# Substitutions at the interface of an antibody Fv with a PadR family regulator

The site on this bacterial DNA-binding PadR family transcriptional regulator poses a mixed chemical problem. Small residues and exposed backbone lie among aromatic rings and side chains of both charges, so an antibody must match shape and polarity together.

Target sequence: MREFLRGAVRLHILHHAAEQEIHGAWMTEELARHGYAISPGTLYPTLHRLEAEGLLTSEQRTVDGRVRRVYRATEAGRAALAEDRRALAELARELLPDLD

Starting Fv: VH: QVQLVQSGAEVKKPGASVKVSCKASGYTFTDYGINWMRQAPGQGLEWMGWIGTEYGLPKYADKFQGRVTFTLDTSISTAYMELSRLRSDDTAVYYCARFEPYSRSLDYWGQGTLVTVSS VL: DVVMTQSPLSLPVTLGQPASISCRSSQSVQDDDGINWLHWYLQKPGQSPQLLIYKASNRASGVPDRFSGSGSGTDFTLKISRVEAEDVGVYYCMQSFHDQLTFGQGTKLEIK

Co-folded model of the target and the binder:
Amino acid sequence: MREFLRGAVRLHILHHAAEQEIHGAWMTEELARHGYAISPGTLYPTLHRLEAEGLLTSEQRTVDGRVRRVYRATEAGRAALAEDRRALAELARELLPDLD
Amino acid sequence: QVQLVQSGAEVKKPGASVKVSCKASGYTFTDYGINWMRQAPGQGLEWMGWIGTEYGLPKYADKFQGRVTFTLDTSISTAYMELSRLRSDDTAVYYCARFEPYSRSLDYWGQGTLVTVSS
Amino acid sequence: DVVMTQSPLSLPVTLGQPASISCRSSQSVQDDDGINWLHWYLQKPGQSPQLLIYKASNRASGVPDRFSGSGSGTDFTLKISRVEAEDVGVYYCMQSFHDQLTFGQGTKLEIK
């Protein structure tokens, strides 16, 4: 279960970062809204790891008088997302055949 | 008019289990997680864990891992906490509270459910 | 687990006087963007806890402005500028920065 949830969080980060710029507080809120028990203390190191892997890039930006680090997916990050989506689709067809 | 209404007080013997319900109203149930806390007589608050209400994903406090189970019935906006293998030191008031995703704070609390464990 | 330590544990106060409660965490509860995931609750006698302050310094809806929160990282303070009779109860800090949420042991405020 822990390994599956880690994969699900990675997919959520890459999915949103590929569509838009995101920041840690927004991502923390989004994951909590979906019921993922990922805290800021775990999320921020995960973002750093994905950036170190070259899947995300970030820059500092001032929003409403606050400095925030915003992330977006790199080309490598989008490619990783596409591969993960293919793997998920194959797994879903095997394990959940009644979904269609 | 957010409300969390809990089931009534319970008296249990050591070794039994108890299941406390928490019925939510006044908001979209699946938008907010539910946390469980307890408070022994004269003692402070202790976090037991929480459950996300969209997918039913629980996170248990390490102390209760293996003894507590959180479940949901989203059709009636209700969360449940079941504590097994009860001991006398499980005597406490048990609370549910709504998890606010933006602040990660507990913004609305149930009225509490007294569970007494005695021989 | 992150230990939250409050002081004092008992706080007798004269009506109309200020009060101050300290909360210290064993690990930082501040994120990379400077947000402090530290919250304050009041449990009045015979009642459920109620949220007073979220993210260190933001008052919850309906909370009087005589309540204020401050601090960062590991060191936080709740202040009441002028204590009223309705402020009697037990005050708790709680952190939600880490995966295991933890409360302070509580500070009982009483009118002397």

All structures and effects on binding described here are computational predictions, not experimental measurements. Numbering is sequential along each chain rather than following an antibody scheme. Antibody residues are marked heavy or light, and each mutant is compared with the baseline, the best design up to that point.

## Heavy CDR3 and light CDR1 against the target helices

The first mutant changes P to N at heavy position 101, where proline rests against target A32 and R33. It ranks far higher and becomes the baseline. Asparagine keeps the same partners, while heavy R104 gains contact with target T28 and light D33 with target R68. A small shift of the interface may be responsible, since the local contacts do not explain the gain.

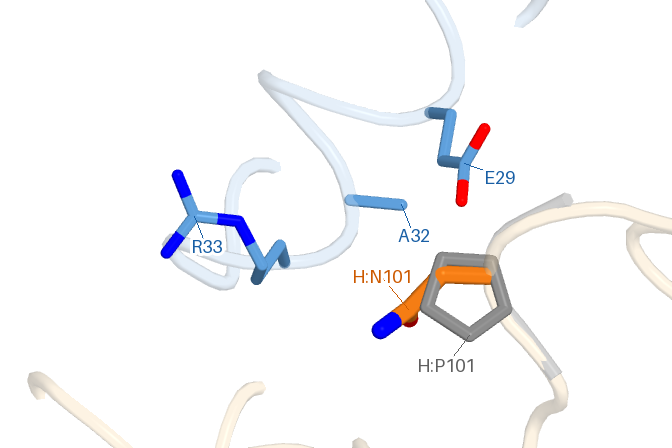
P to N at heavy 101 near target E29, A32 and R33, with the old side chain gray, the new one orange and target residues blue. The close-ups each come from a single predicted structure, whose polar contacts are dashed; the text follows the consensus of the predictions, so the two can differ.

Next, D to P at light position 32 replaces an aspartate that touches target Y44 and hydrogen bonds to H48. The calculation favors this substitution, and it is retained. Proline stays against Y44 without the H48 bond, and may compensate by restraining the loop.

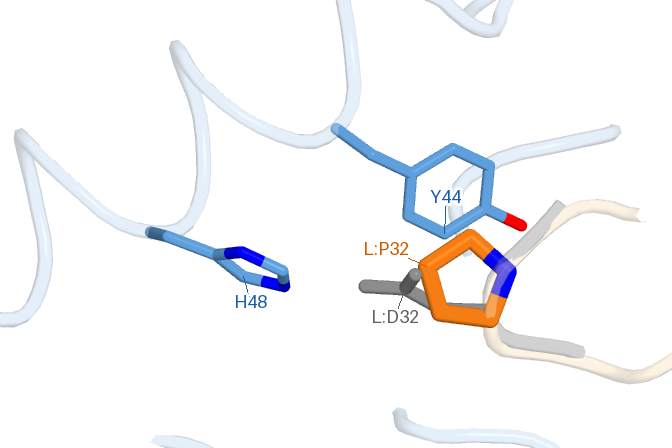
D to P at light 32, beside target Y44 and H48.

## The light-chain loops and their surroundings

F to E at light position 97 removes a CDR3 ring that lies against target P40 and G41, on a residue whose backbone hydrogen bonds to S39 and G41. The mutant is a far poorer predicted binder. No reliable complex emerges, perhaps because a carboxylate is costly against this uncharged patch and close to light D99.

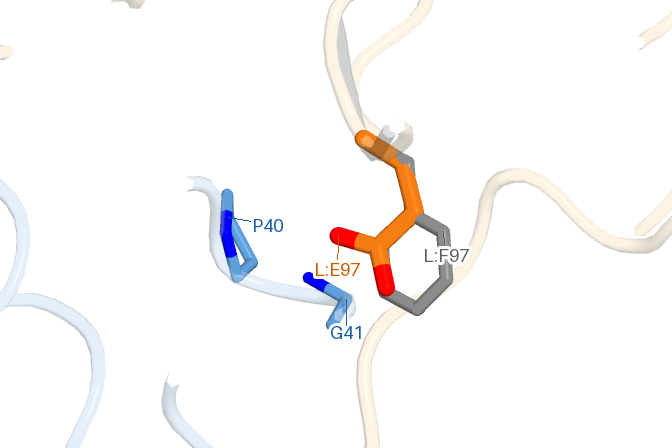
F to E at light 97, overlaid on the earlier pose with target P40 and G41.

A combined mutant carries Y to K at heavy position 102, I to D at light 35, F to Q at light 97 and Q to E at light 100. Beforehand, the tyrosine contacts target E29, the isoleucine grazes A25, R66 and R68, the phenylalanine covers P40 and G41, and the glutamine has no consistent partner. The combination is superior by the score, and all four substitutions carry forward.

Light D35 now forms salt bridges with target R66 and R68. Light Q97 preserves the backbone bonds and the P40 contact, heavy K102 stays against E29, and light E100 remains unengaged. Heavy R104 loses target T28. The salt bridges are a plausible source of the gain, but this mutant cannot separate the contributions.

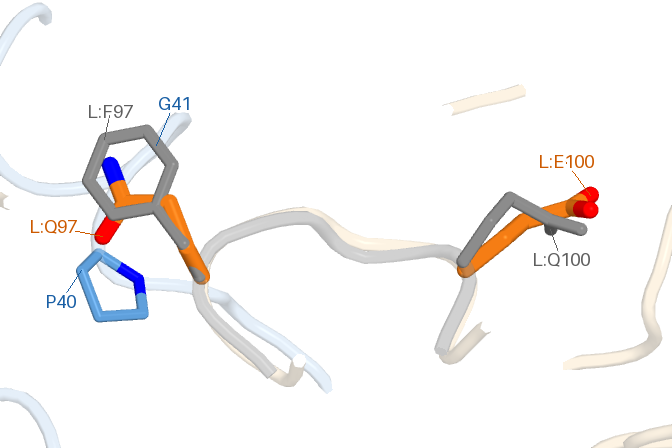
F to Q at light 97 and Q to E at light 100, with target P40 and G41.

D to Y at light position 33 alters a well-connected residue, which touches target Y44 and R68 and hydrogen bonds to Y44, to the R69 backbone and, through its own backbone, to R66. The calculation strongly disfavors the change. The antibody cannot be placed with confidence, suggesting that a bulky ring cannot reproduce the bonding of a short carboxylate.

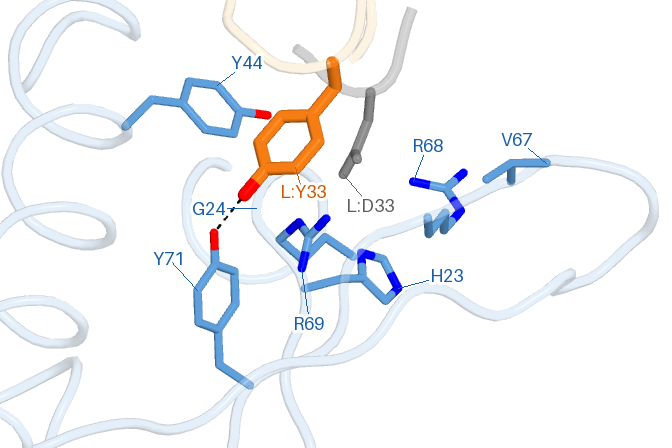
D to Y at light 33, among target residues including Y44, R68 and R69.

## Charged residues in heavy CDR2 and light CDR1

K to R at heavy position 59 exchanges a lysine lying against target A37. The ranking is essentially unchanged, so lysine stays. Arginine maintains that contact and approaches the like-charged target R2, apparently adding nothing useful.

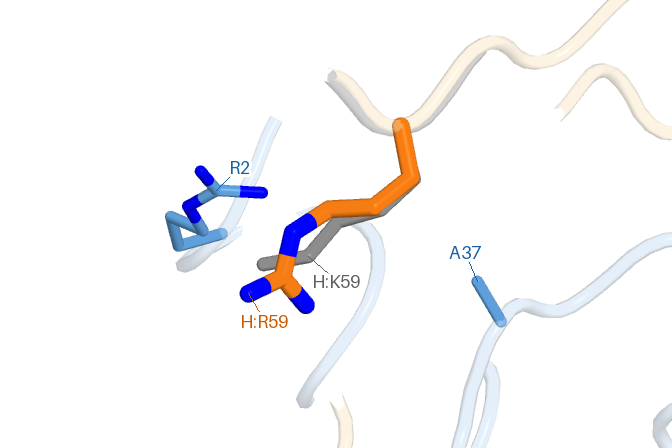
K to R at heavy 59, with target R2 and A37.

D to T at light position 35 replaces the salt-bridge partner of target R66 and R68. This mutant ranks far lower. Its binding mode is uncertain, probably because neutral threonine cannot pair with the arginines as aspartate does. This supports a role for light D35 in the earlier combined gain.

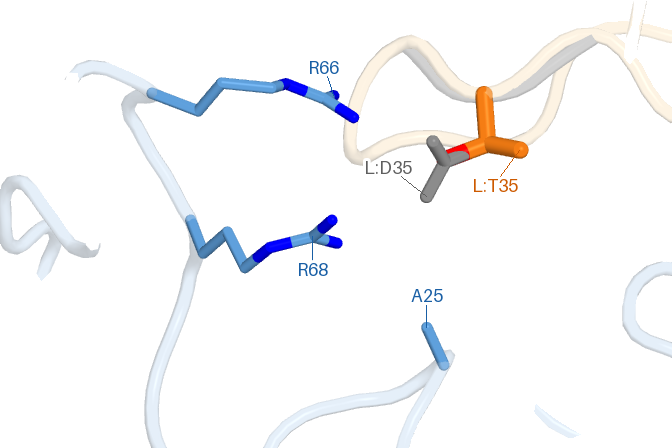
D to T at light 35, overlaid on the earlier pose with target A25, R66 and R68.

## The heavy chain beside target A32 to G35

N to M at heavy position 101 changes the residue adjoining target A32 and R33. The result is far inferior by the score. No dependable complex is modelled, and the longer side chain may crowd the helix.

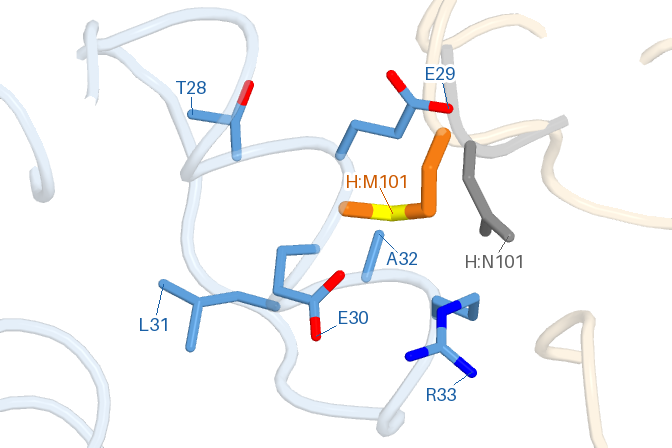
N to M at heavy 101, overlaid on the earlier pose with target T28 through R33.

N to P at heavy position 101 returns the starting residue to that same A32 and R33 contact. The mutant ranks about level with the baseline, which keeps asparagine. Proline touches target E29 and R33, and heavy F99 loses contact with A32. The large initial advantage of asparagine thus seems to depend on the surrounding sequence, for reasons the contacts leave unclear.

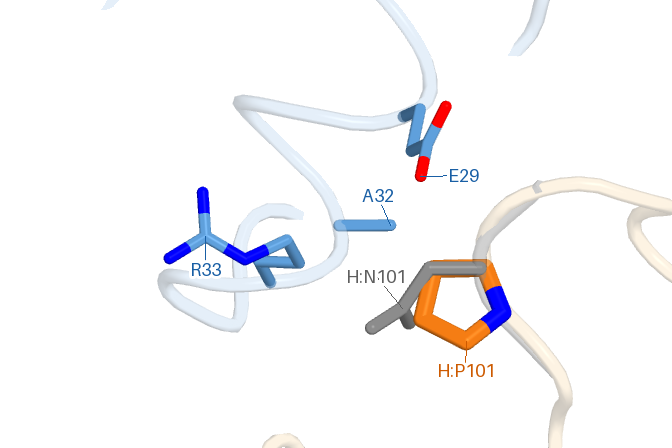
N to P at heavy 101, beside target E29, A32 and R33.

G to R at heavy position 52 adds a side chain where CDR2 only brushes target G35. Predicted binding is far poorer. The model finds no convincing arrangement, consistent with too little room for arginine or a loop shape that needs glycine.

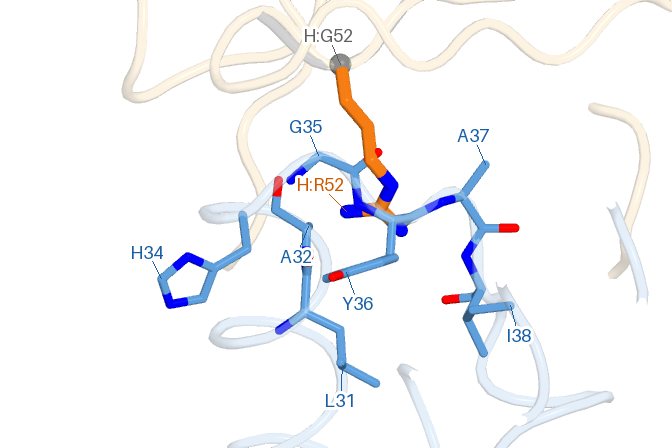
G to R at heavy 52, overlaid on the earlier pose near target H34, G35 and Y36.

## Contacts across both chains

Another mutant combines G to Q at heavy position 52, K to M at heavy 59, D to I at light 33 and S to F at light 96. The glycine skims target G35, the lysine meets A37, the aspartate bonds to Y44, R66 and R69, and the serine lightly touches S39 and P40. Together the substitutions are strongly disfavored by the calculation. No trustworthy pose results. Heavy 52 and light 33 are plausible causes given their single mutants, although neither is isolated here.

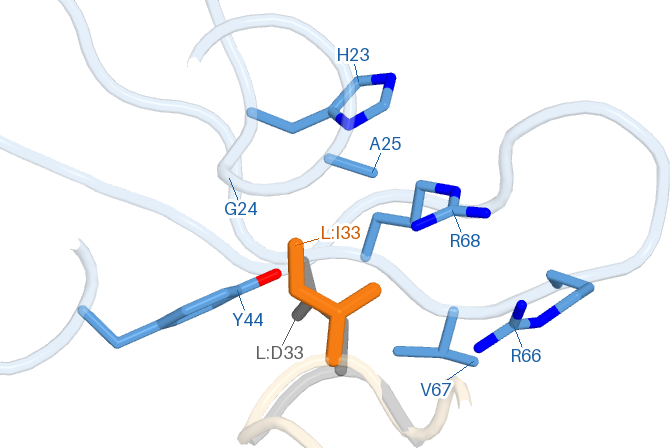
D to I at light 33, overlaid on the earlier pose near target Y44, R66 and R68.

The next set is E to Q at heavy position 54, L to H at heavy 57, N to H at heavy 101 and D to I at light 31. In the baseline, the glutamate hydrogen bonds to target H34, the leucine contacts L5 and Y36, the asparagine adjoins A32 and R33, and the aspartate hydrogen bonds to Y44. This mutant ranks far lower. Its placement is unresolved, and disrupted hydrogen bonds or altered packing could each contribute.

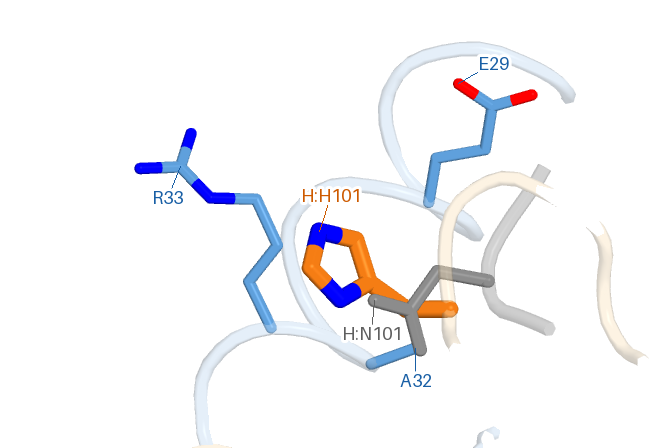
N to H at heavy 101, with target E29, A32 and R33.

G to L at heavy position 52 is then combined with G to I at light 34, D to Q at light 35 and D to Q at light 99. The glycines make glancing contact with target G35 and R66, respectively. Light D35 pairs with R66 and R68, and light D99 hydrogen bonds to S39 and T42. By the score, the mutant is far inferior. The modelled antibody relocates, putting heavy L52 against target A73, E75 and R78 and bonding light Q99 to T57, while light I34 and Q35 lack stable partners. Added bulk and lost charge probably undermine the original fit.

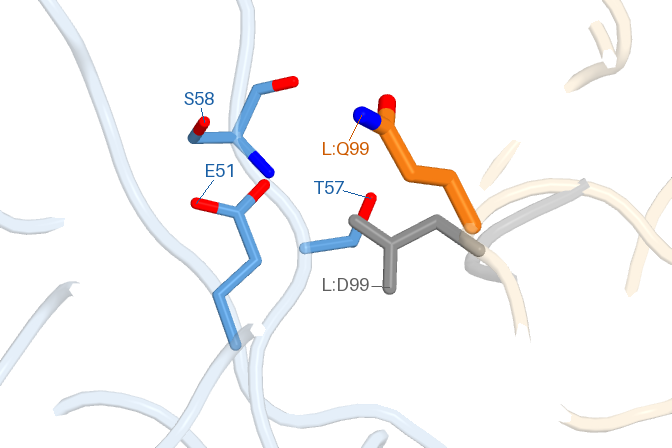
D to Q at light 99, with the old binder overlaid on the new pose near target E51, T57 and S58.

D to K at light position 33 reverses the charge of the residue that engages target Y44, R66, R68 and R69. The mutant is a much poorer predicted binder. It adopts another pose, in which the lysine has no persistent contact. Repulsion from the arginines may compound the loss of aspartate's hydrogen bonds.

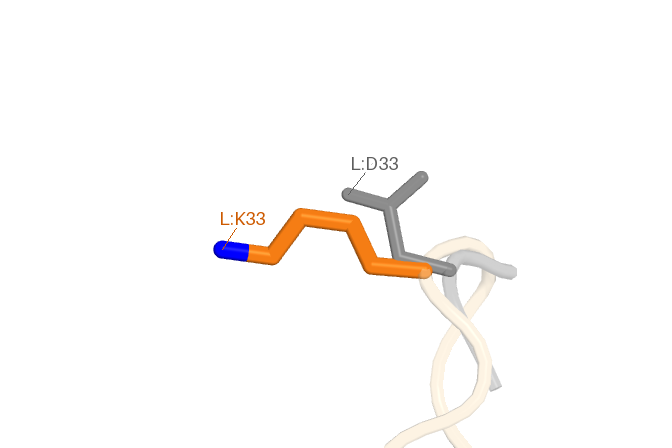
D to K at light 33, with the old binder overlaid on the new pose and no target residue near enough to draw.

E to K at heavy position 54 replaces the glutamate that lies against target H34 and hydrogen bonds to it. The calculation disfavors this heavily. No secure pose is found. Lysine plausibly forfeits the bond while bringing positive charge toward target R33.

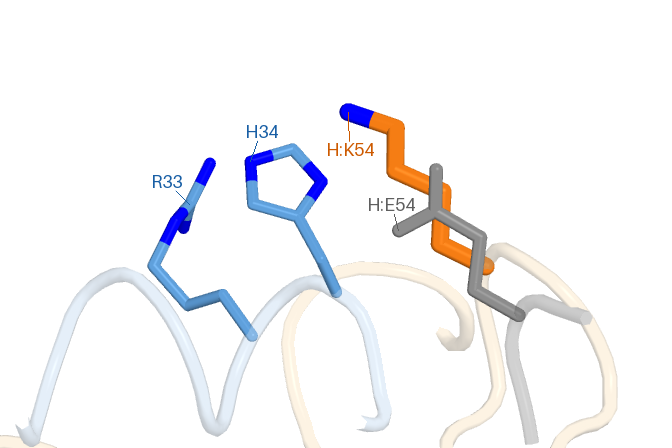
E to K at heavy 54, beside target R33 and H34.

## The interface as a whole

The best design is the combined mutant that introduces light D35. It differs from the start by heavy N101 and K102 and light P32, D35, Q97 and E100. It ranks far higher than the start, and its interface is predicted with confidence.

Its sequence is: VH: QVQLVQSGAEVKKPGASVKVSCKASGYTFTDYGINWMRQAPGQGLEWMGWIGTEYGLPKYADKFQGRVTFTLDTSISTAYMELSRLRSDDTAVYYCARFENKSRSLDYWGQGTLVTVSS VL: DVVMTQSPLSLPVTLGQPASISCRSSQSVQDPDGDNWLHWYLQKPGQSPQLLIYKASNRASGVPDRFSGSGSGTDFTLKISRVEAEDVGVYYCMQSQHDELTFGQGTKLEIK

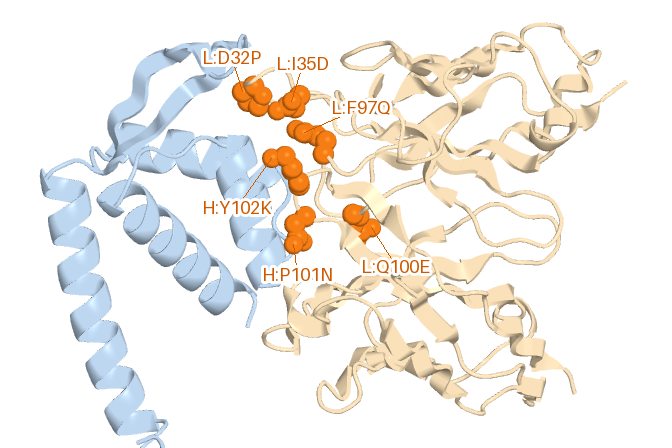
The final complex, with the target pale blue, the binder pale orange and side chains that differ from the start as orange spheres.

The predictions favor short acidic side chains in light CDR1, with D33 bonding to target Y44 and the R69 backbone, and D35 pairing with R66 and R68. Proline suits light 32, and heavy E54 suits target H34. In the model, light D31 also bonds to Y44, light D99 and the light 97 backbone hold the S39 to T42 segment, and heavy W50, Y55 and L57 cover H34 to A37, though the separate contributions of these contacts are untested.

There is some latitude: heavy 59 accepts lysine or arginine, heavy 101 accepts asparagine or proline in the final background, and light 97 keeps its backbone bonds with phenylalanine or glutamine. The predictions argue against replacing the acids at light 33, light 35 or heavy 54, adding bulk at heavy G52, placing methionine at heavy 101, or putting glutamate at light 97.